# Shaping a nanobody against a TNase-like domain

The surface this nanobody covers combines several strands, neighbouring loops and a tryptophan from a helix. It belongs to a TNase-like domain of Staphylococcal nuclease domain-containing protein 1 from Drosophila melanogaster. Every structure and binding outcome here is computed, not measured.

Target sequence: NPVKAIIEHVRDGSTVRAFLLPDFHYITLMISGIRCPGVKLDADGKPDLSVKVPFADEARYYVETRLLQRDVEIRLESVNNSNFIGTILYPKGNIAESLLREGLAKCVDWSMAVMKTGTDKLRAAERFAKEKRLRQWQD

Starting nanobody: QLQLQESGPGLVKPSETLSLTCTVSGGSINSDLLIWGWIRQPPGKGLEWIGHIDVDGGTNYNPSLENRVTISVDTSKNQFSLKLSSVTAADTAVYYCARGDDRNLNFPEGDFDYRGQGTLVTVSS

Structure prediction before any mutation:
């Protein structure tokens, strides 16, 4: 069931770090069902800012302005290695759906398979962005 | 420039343990944003994910192999390793070590950004 959390850091549009309340467990969460473009890593495993990935900064900013340092609810759906996979719920609903409608994310089938509900809304949001040729779909 | 190099015996007898080491040069293994994995390709077949490990020792293994697989990391040597026990002829394959971005990899996807050249391991008496 959903747990309350505070988003502390946004790594990219589909990956955040959060404190799970009330115990303040600090986790890395990958957002279920989607992938946003992200920053490439260099040979030492650090962000390589010399490589520009289209829409990566915009996707991160979109999530930052809506979720950073805010109380949200997280539905934890799976654990992979030391990372959690889950749905983030904020006042406008599922952030994954919001990102998809803007063309800032794409659906990922295996990740959607771990979700119990809501996959139809994600597919519909992606279809909307495709039809409008938004961002990652503009060509 | 980052390089991954597999090393270990190319011939292993049935029922014994296959043991490989991946040496990482030109970059650091010690990053909390990275995972380190092993994949293999049996003759005439597609790639099969074996497992991966993060630098804190967290492992994730292919369920079909998990009772025979151990992956470990040695940050002081900039190396990670694979042990696969109780091998049979079905374990004959080209074995690759690989690096992935922990933010992007969810098992069982082979979403690695760097891979070694591979080393053939033959299981034969």
């Amino acid at each position: 069931n959903p747990v309350k959390a505070i988003i502390e850091h946004v790594r990219d549009g589909s990956t955040v770090r959060a404190f799970l309340l009330p115990d303040f467990h600090y986790i890395t969460l990958m957002i279920s069902g989607i992938r946003c473009p992200g920053v490439k890593l260099d040979a030492d495993g650090k962000p390589d800012l010399s490589v520009k990935v289209p829409f990566a900064d915009e996707a991160r900013y979109y999530v930052e302005t809506r979720l950073l340092q805010r109380d949200v609810e997280i539905r934890l759906e799976s654990v992979n290695n030391s990372n959690f996979i889950g749905t983030i719920l904020y006042p406008k609903g599922n952030i994954a759906e919001s990102l998809l409608r803007e063309g800032l994310a794409k659906c990922v089938d295996w990740s959607m398979a771990v979700m119990k509900t809501g996959t139809d809304k994600l597919r519909a949001a992606e279809r909307f962005a495709k039809e409008k040729r938004l961002r990652q779909w503009q060509d | 420039q980052l390089q991954l190099q597999e090393s270990g015996p190319g011939l292993v007898k049935p029922s014994e343990t296959l043991s490989l080491t991946c040496t990482v040069s030109g970059g650091s293994i010690n990053s909390d944003l990275l995972i380190w994995g092993w994949i293999r390709q049996p003759p005439g077949k597609g790639l099969e994910w074996i497992g991966h490990i993060d630098v804190d020792g967290g492992t994730n293994y292919n369920p079909s192999l998990e009772n025979r697989v151990t992956i470990s990391v040695d940050t002081s040597k900039n190396q990670f390793s694979l042990k696969l026990s109780s091998v049979t002829a079905a374990d004959t394959a080209v074995y690759y070590c690989a690096r992935g971005d922990d933010r992007n990899l969810n098992f069982p996807e082979g979403d690695f950004d760097y891979r070694g050249q591979g080393t053939l391991v033959t299981v034969s008496s």

Numbering is sequential along each chain, not by an antibody scheme. The working design is the best so far, initially the starting nanobody, which has no reliable placement on the target.

## Lysine in place of Gly26, leucine in place of Asn106

Neither binder residue, in CDR1 and CDR3 respectively, has an established contact. Do these substitutions compromise binding relative to the working design? No, predicted binding roughly matches it. The placement stays uncertain, and neither is kept.

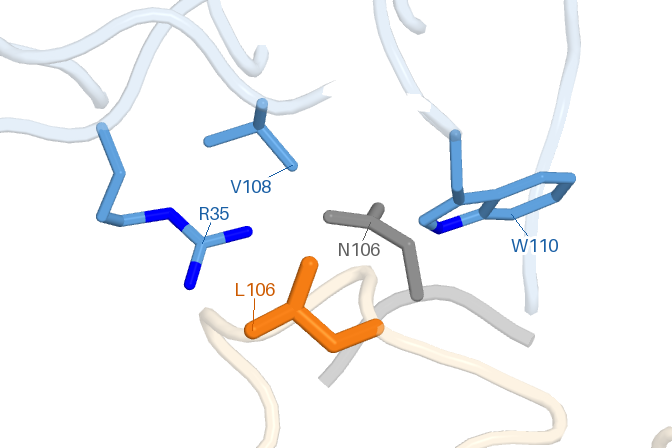
Leucine (orange) in place of Asn106 (gray, old binder overlaid on the new pose), with target Arg35, Val108 and Trp110 (blue). Dashes in these pictures mark polar contacts in a single prediction; some don't hold up in repeat predictions, and the text doesn't count them.

## Aspartate in place of Gly26, leucine in place of Asp101, threonine in place of Phe107

What happens to binding with one CDR1 and two CDR3 substitutions, again at positions without known partners? It is predicted to stay equally poor. No dependable pose emerges, so they are dropped.

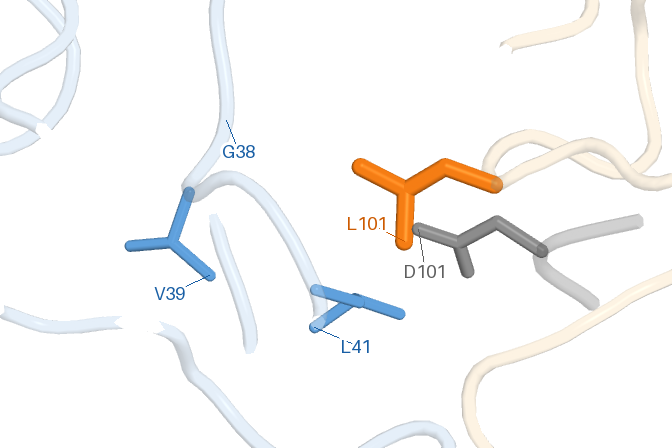
Leucine in place of Asp101, with target Gly38, Val39 and Leu41.

## Asparagine in place of Gly58, tyrosines in place of Arg99 and Asp101

Is binding worse or better when CDR2 gains an amide and CDR3 trades two charges for rings? Neither; the prediction is just as poor, with no trustworthy contacts before or after. The starting nanobody stays.

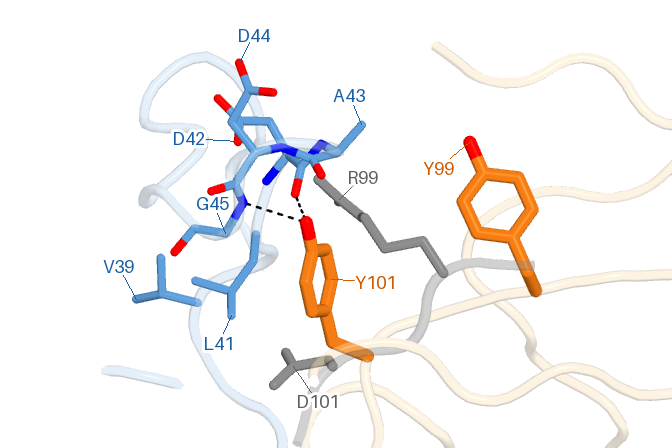
Tyrosines in place of Arg99 and Asp101, with target Val39 and Leu41 through Gly45.

## Tyrosine in place of Leu33, glutamine in place of Leu34

Does making these two CDR1 positions more polar compromise binding? No, it matches the working design's poor prediction. Neither version can be placed reliably, and the leucines remain.

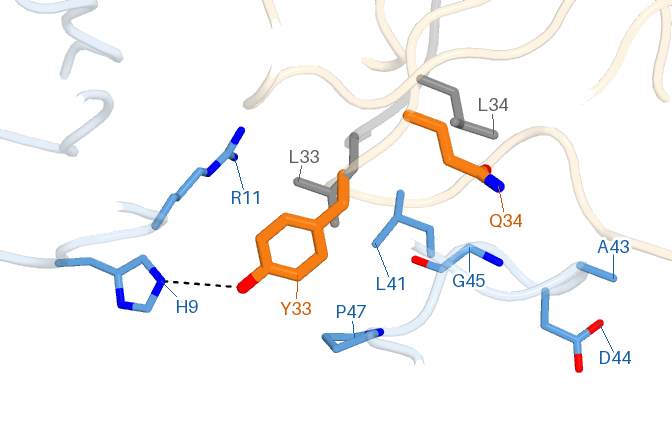
Tyrosine and glutamine in place of Leu33 and Leu34, with target Arg11, Leu41 and Pro47.

## Histidine in place of Ser28, leucine in place of Asn106, glutamine in place of Glu109

What happens to binding when CDR1 gains a ring and CDR3 becomes less polar? Modelled binding stays equally poor, still without a settled pose. Nothing carries forward.

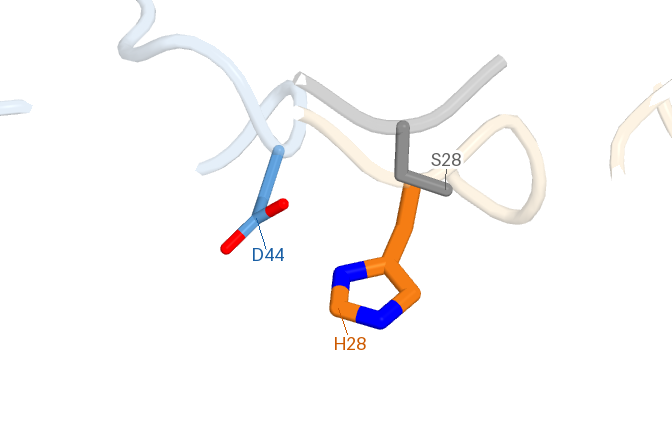
Histidine in place of Ser28, with target Asp44.

## Valine in place of Leu34, asparagine in place of Asp54, serine in place of Asp102

Each CDR changes at one residue with no established partner. Is binding worse or better? Better, by prediction, and this becomes the working design.

A pose now emerges. Binder Asn54 hydrogen-bonds to target Asn81, Val34 grazes target Leu41 and Gly45, and Ser102 has no consistent partner. Shedding two negative charges may ease burial of these loops, but no single substitution can take the credit.

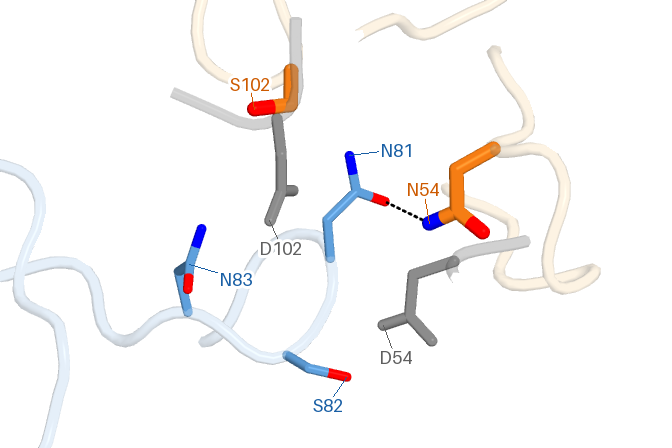
Asparagine and serine in place of Asp54 and Asp102, with target Asn81, Ser82 and Asn83.

## Methionine in place of Arg103, valine in place of Phe107

In CDR3, Arg103 forms a salt bridge with target Asp12, and Phe107 brushes target Trp110. Does replacing them compromise binding? No, it is a predicted improvement, and both substitutions are kept.

Met103 rests against target Thr15, Thr28, Met30 and Asn83, while Val107 still only brushes the tryptophan. Binder Ile35 and His52 now meet target Asn81. A flexible, uncharged chain plausibly suits that threonine and methionine patch, though valine may contribute.

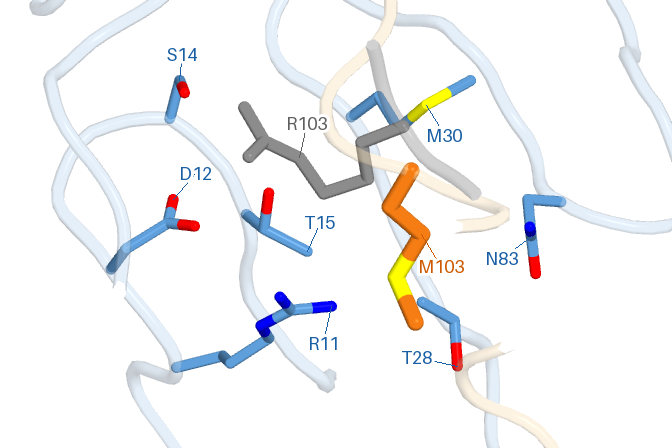
Methionine in place of Arg103, with target Asp12, Thr15, Thr28, Met30 and Asn83.

## Valine in place of Leu33, glutamate in place of Asn104, isoleucine in place of Val107

Leu33 nestles against target Arg11, Leu41 and Pro47, Asn104 hydrogen-bonds to target Arg35, and Val107 skims target Trp110. What happens to binding when all three change? It deteriorates sharply in the prediction, and the design is discarded.

The pose becomes unreliable. Shortening Leu33 may remove useful hydrophobic contact, but the effects cannot be separated.

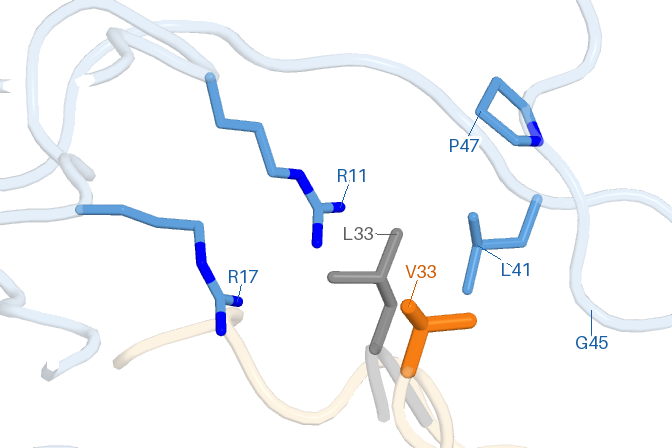
Valine in place of Leu33, with target Arg11, Leu41 and Pro47.

## Arginines in place of Met103 and Pro108, aspartate in place of Asn104

Met103 covers the target's threonine patch, Asn104 engages target Arg35, and Pro108 lies against target Trp110. Is binding worse or better with charges at these positions? Probably worse, as modelled, so the working design stands.

Arg103 pairs with target Asp12 but sits near the like-charged target Arg35, which Asp104 scarcely reaches. Arg108 hydrogen-bonds to target Asn80, and binder Leu105 loses its backbone bond to target Trp110. Lost packing may outweigh new salt bridges elsewhere.

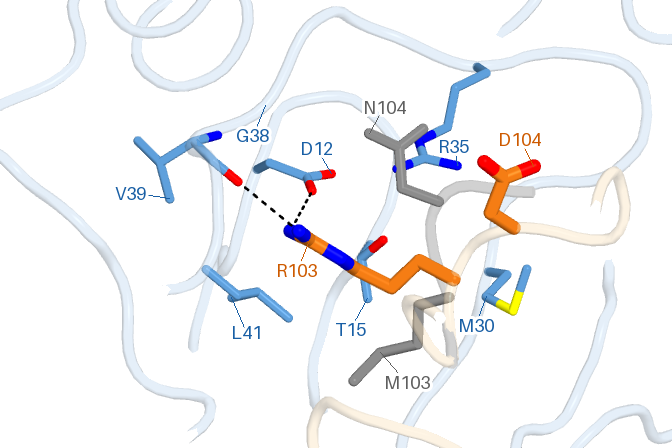
Arginine and aspartate in place of Met103 and Asn104, with target Asp12, Arg35 and Val39.

## Arginine in place of Met103, aspartate in place of Asn104

Do the same substitutions at the threonine patch and target Arg35 compromise binding when binder Pro108 stays? Yes, predicted binding weakens, and the pair is dropped.

Arg103 and Asp104 form salt bridges with target Asp12 and Arg35 respectively, but the pose shifts, and binder Ile35 and His52 leave target Asn81. Charge pairing apparently fails to repay the lost fit.

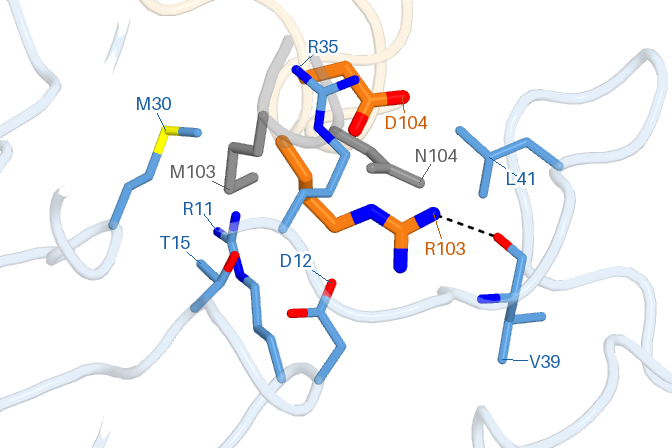
Arginine and aspartate in place of Met103 and Asn104, with target Arg11, Asp12 and Arg35.

## Leucine in place of Val34, lysine in place of Leu105

Val34 lightly contacts target Leu41 and Gly45, while Leu105 holds target Trp110 through packing and a backbone hydrogen bond. What happens to binding with both replaced? Computed binding falls steeply, and neither substitution is kept.

No credible pose remains. Lysine's charge may be costly at a hydrophobic contact, although restoring Leu34 could also matter.

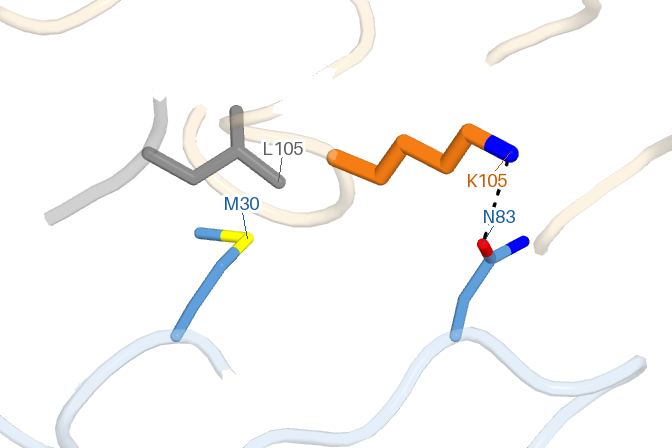
Lysine in place of Leu105, old binder overlaid on the new pose, with target Met30 and Asn83.

## Lysine in place of Ser28, tyrosine in place of Ser31

In CDR1, Ser28 makes backbone hydrogen bonds with target Ala43 and Asp44, and Ser31 bonds to the backbone of target Gly45. Is binding worse or better with larger residues? Far worse, by prediction, so the serines stay.

The placement becomes uncertain, perhaps because bulk prevents a close approach to this target loop.

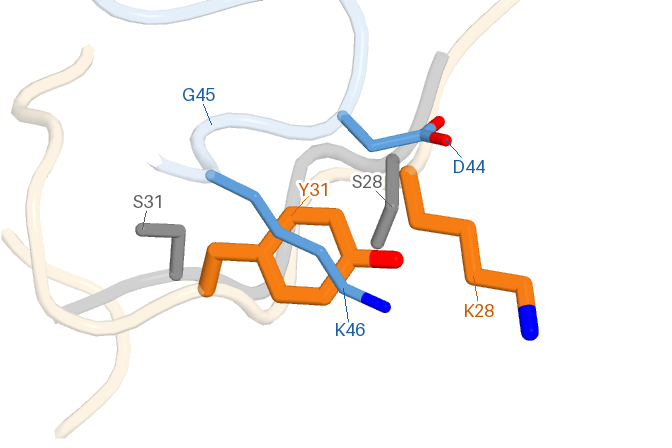
Lysine and tyrosine in place of Ser28 and Ser31, with target Asp44, Gly45 and Lys46.

## Aspartate in place of Asn104

Asn104 lies against target Arg35 and hydrogen-bonds to it. Does aspartate alone compromise binding? Probably yes, according to the prediction, and asparagine stays.

Asp104 forms no salt bridge and merely grazes target Met30. Binder Ile35 and His52 lose target Asn81, although Asn54 gains a bond there. Every design with an acid at position 104 fares worse or probably worse, suggesting that the neutral amide fits better.

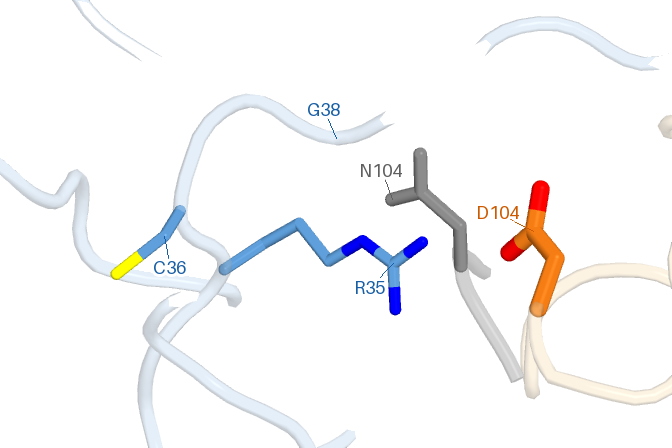
Aspartate in place of Asn104, with target Arg35, Cys36 and Gly38.

## Glutamine in place of Met103

Met103 contacts target Thr15, Thr28, Met30 and Asn83. What happens to binding when the binder carries glutamine here? It is predicted to improve, giving a new working design.

Gln103 keeps both threonine contacts and adds a hydrogen bond to target Arg11, though binder Ile35 loosens from target Asn81. Glutamine likely succeeds by offering similar reach with a polar, uncharged tip.

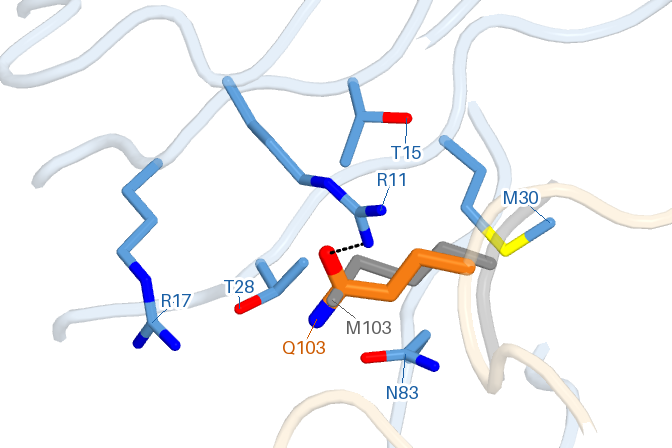
Glutamine in place of Met103, with target Arg11, Thr15 and Thr28.

## Serine in place of Pro108

Pro108 sits against target Trp110. Is binding worse or better with serine? Much worse, as computed, so proline remains.

Ser108 finds no lasting partner. Despite new hydrogen bonds elsewhere, binder Asn104 loses target Arg35. Proline may both supply a surface for the tryptophan and hold CDR3 in shape.

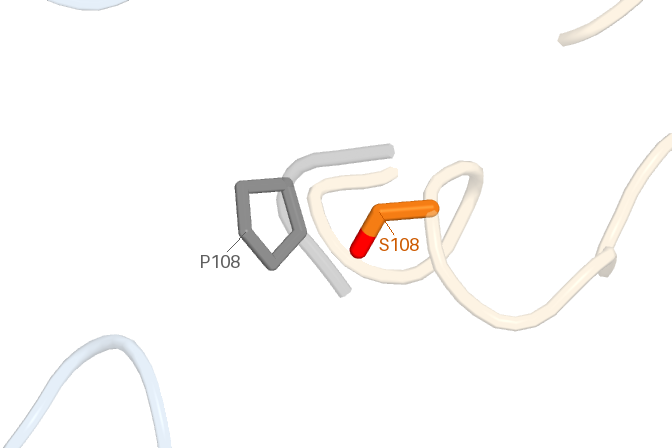
Serine in place of Pro108, old binder overlaid on the new pose, with no target residue near enough to draw.

## Glutamate in place of Asp32

Asp32 in CDR1 forms a salt bridge with target Arg17. Does lengthening it compromise binding? No, predicted binding is about level, and the working design keeps aspartate.

Glu32 preserves the bridge, and binder Gly58 gains a backbone bond to target Asn81. Either length of acid seems acceptable.

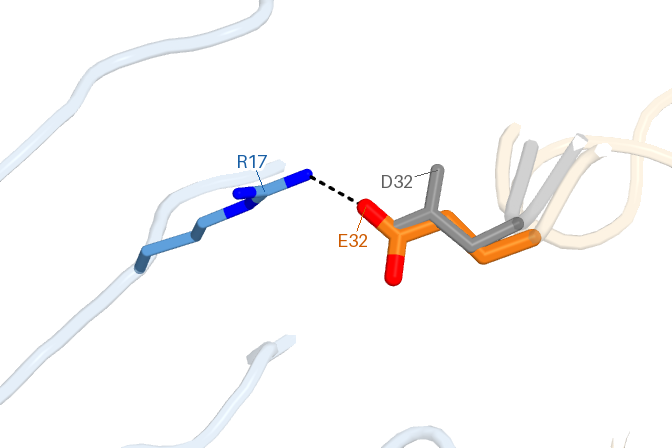
Glutamate in place of Asp32, with target Arg17.

## Tyrosine in place of Ile35, asparagine in place of Leu105, glycine in place of Asn106

Ile35 skims target Asn81, and Leu105 lies against target Met30 and Trp110. The backbones of binder Leu105 and Asn106 bond to that tryptophan. What happens to binding with all three replaced? It is expected to deteriorate greatly, and the design is set aside.

Tyr35 reaches target Met30 and Asn83, Asn105 finds new hydrogen bonds, and Gly106 retains the backbone bond. However, the pose shifts, bringing binder Trp49 onto the target and breaking contacts with target Arg17 and Asn81. That rearrangement may cost more than it gains.

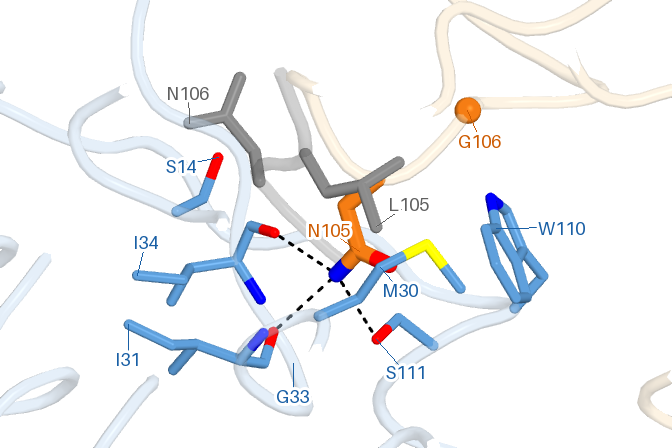
Asparagine and glycine in place of Leu105 and Asn106, old binder overlaid on the new pose, with target Met30, Trp110 and Ser111.

## What this target wants

The best design overall is the one that introduces Gln103, retaining Val34, Asn54, Ser102 and Val107. Its predicted binding is far better than the starting nanobody's, with moderate confidence in the interface.

Final sequence: QLQLQESGPGLVKPSETLSLTCTVSGGSINSDLVIWGWIRQPPGKGLEWIGHINVDGGTNYNPSLENRVTISVDTSKNQFSLKLSSVTAADTAVYYCARGDSQNLNVPEGDFDYRGQGTLVTVSS

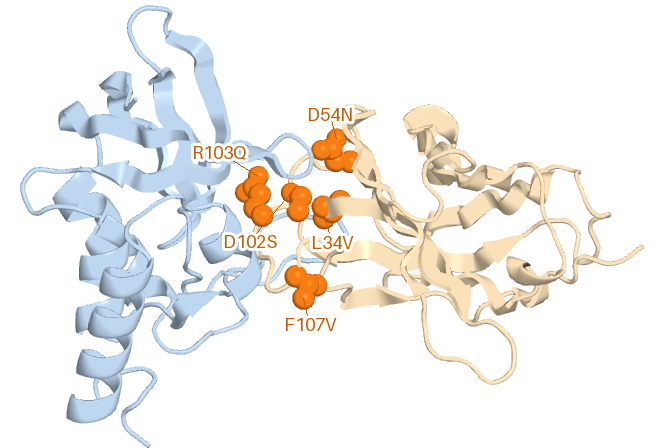
The final complex, with the target pale blue, the binder pale orange and side chains differing from the start as orange spheres.

In CDR3, the predictions favor an uncharged stretch: glutamine at 103 for target Arg11, Thr15 and Thr28, asparagine at 104 for target Arg35, and leucine at 105 and proline at 108 around target Trp110. Single substitutions support positions 103, 108 and, tentatively, 104.

In CDR1, they favor small serines at 28 and 31 beside target Asp44 and Gly45, an acid at 32 for target Arg17, and leucine at 33 against target Leu41 and Pro47, though only position 32 is tested alone. In CDR2, polar His52 and Asn54 hold target Asn81.

The predictions discourage adding charge at binder positions 103 to 105, enlarging the CDR1 serines together, replacing Pro108, and gaining new bonds at the expense of established packing.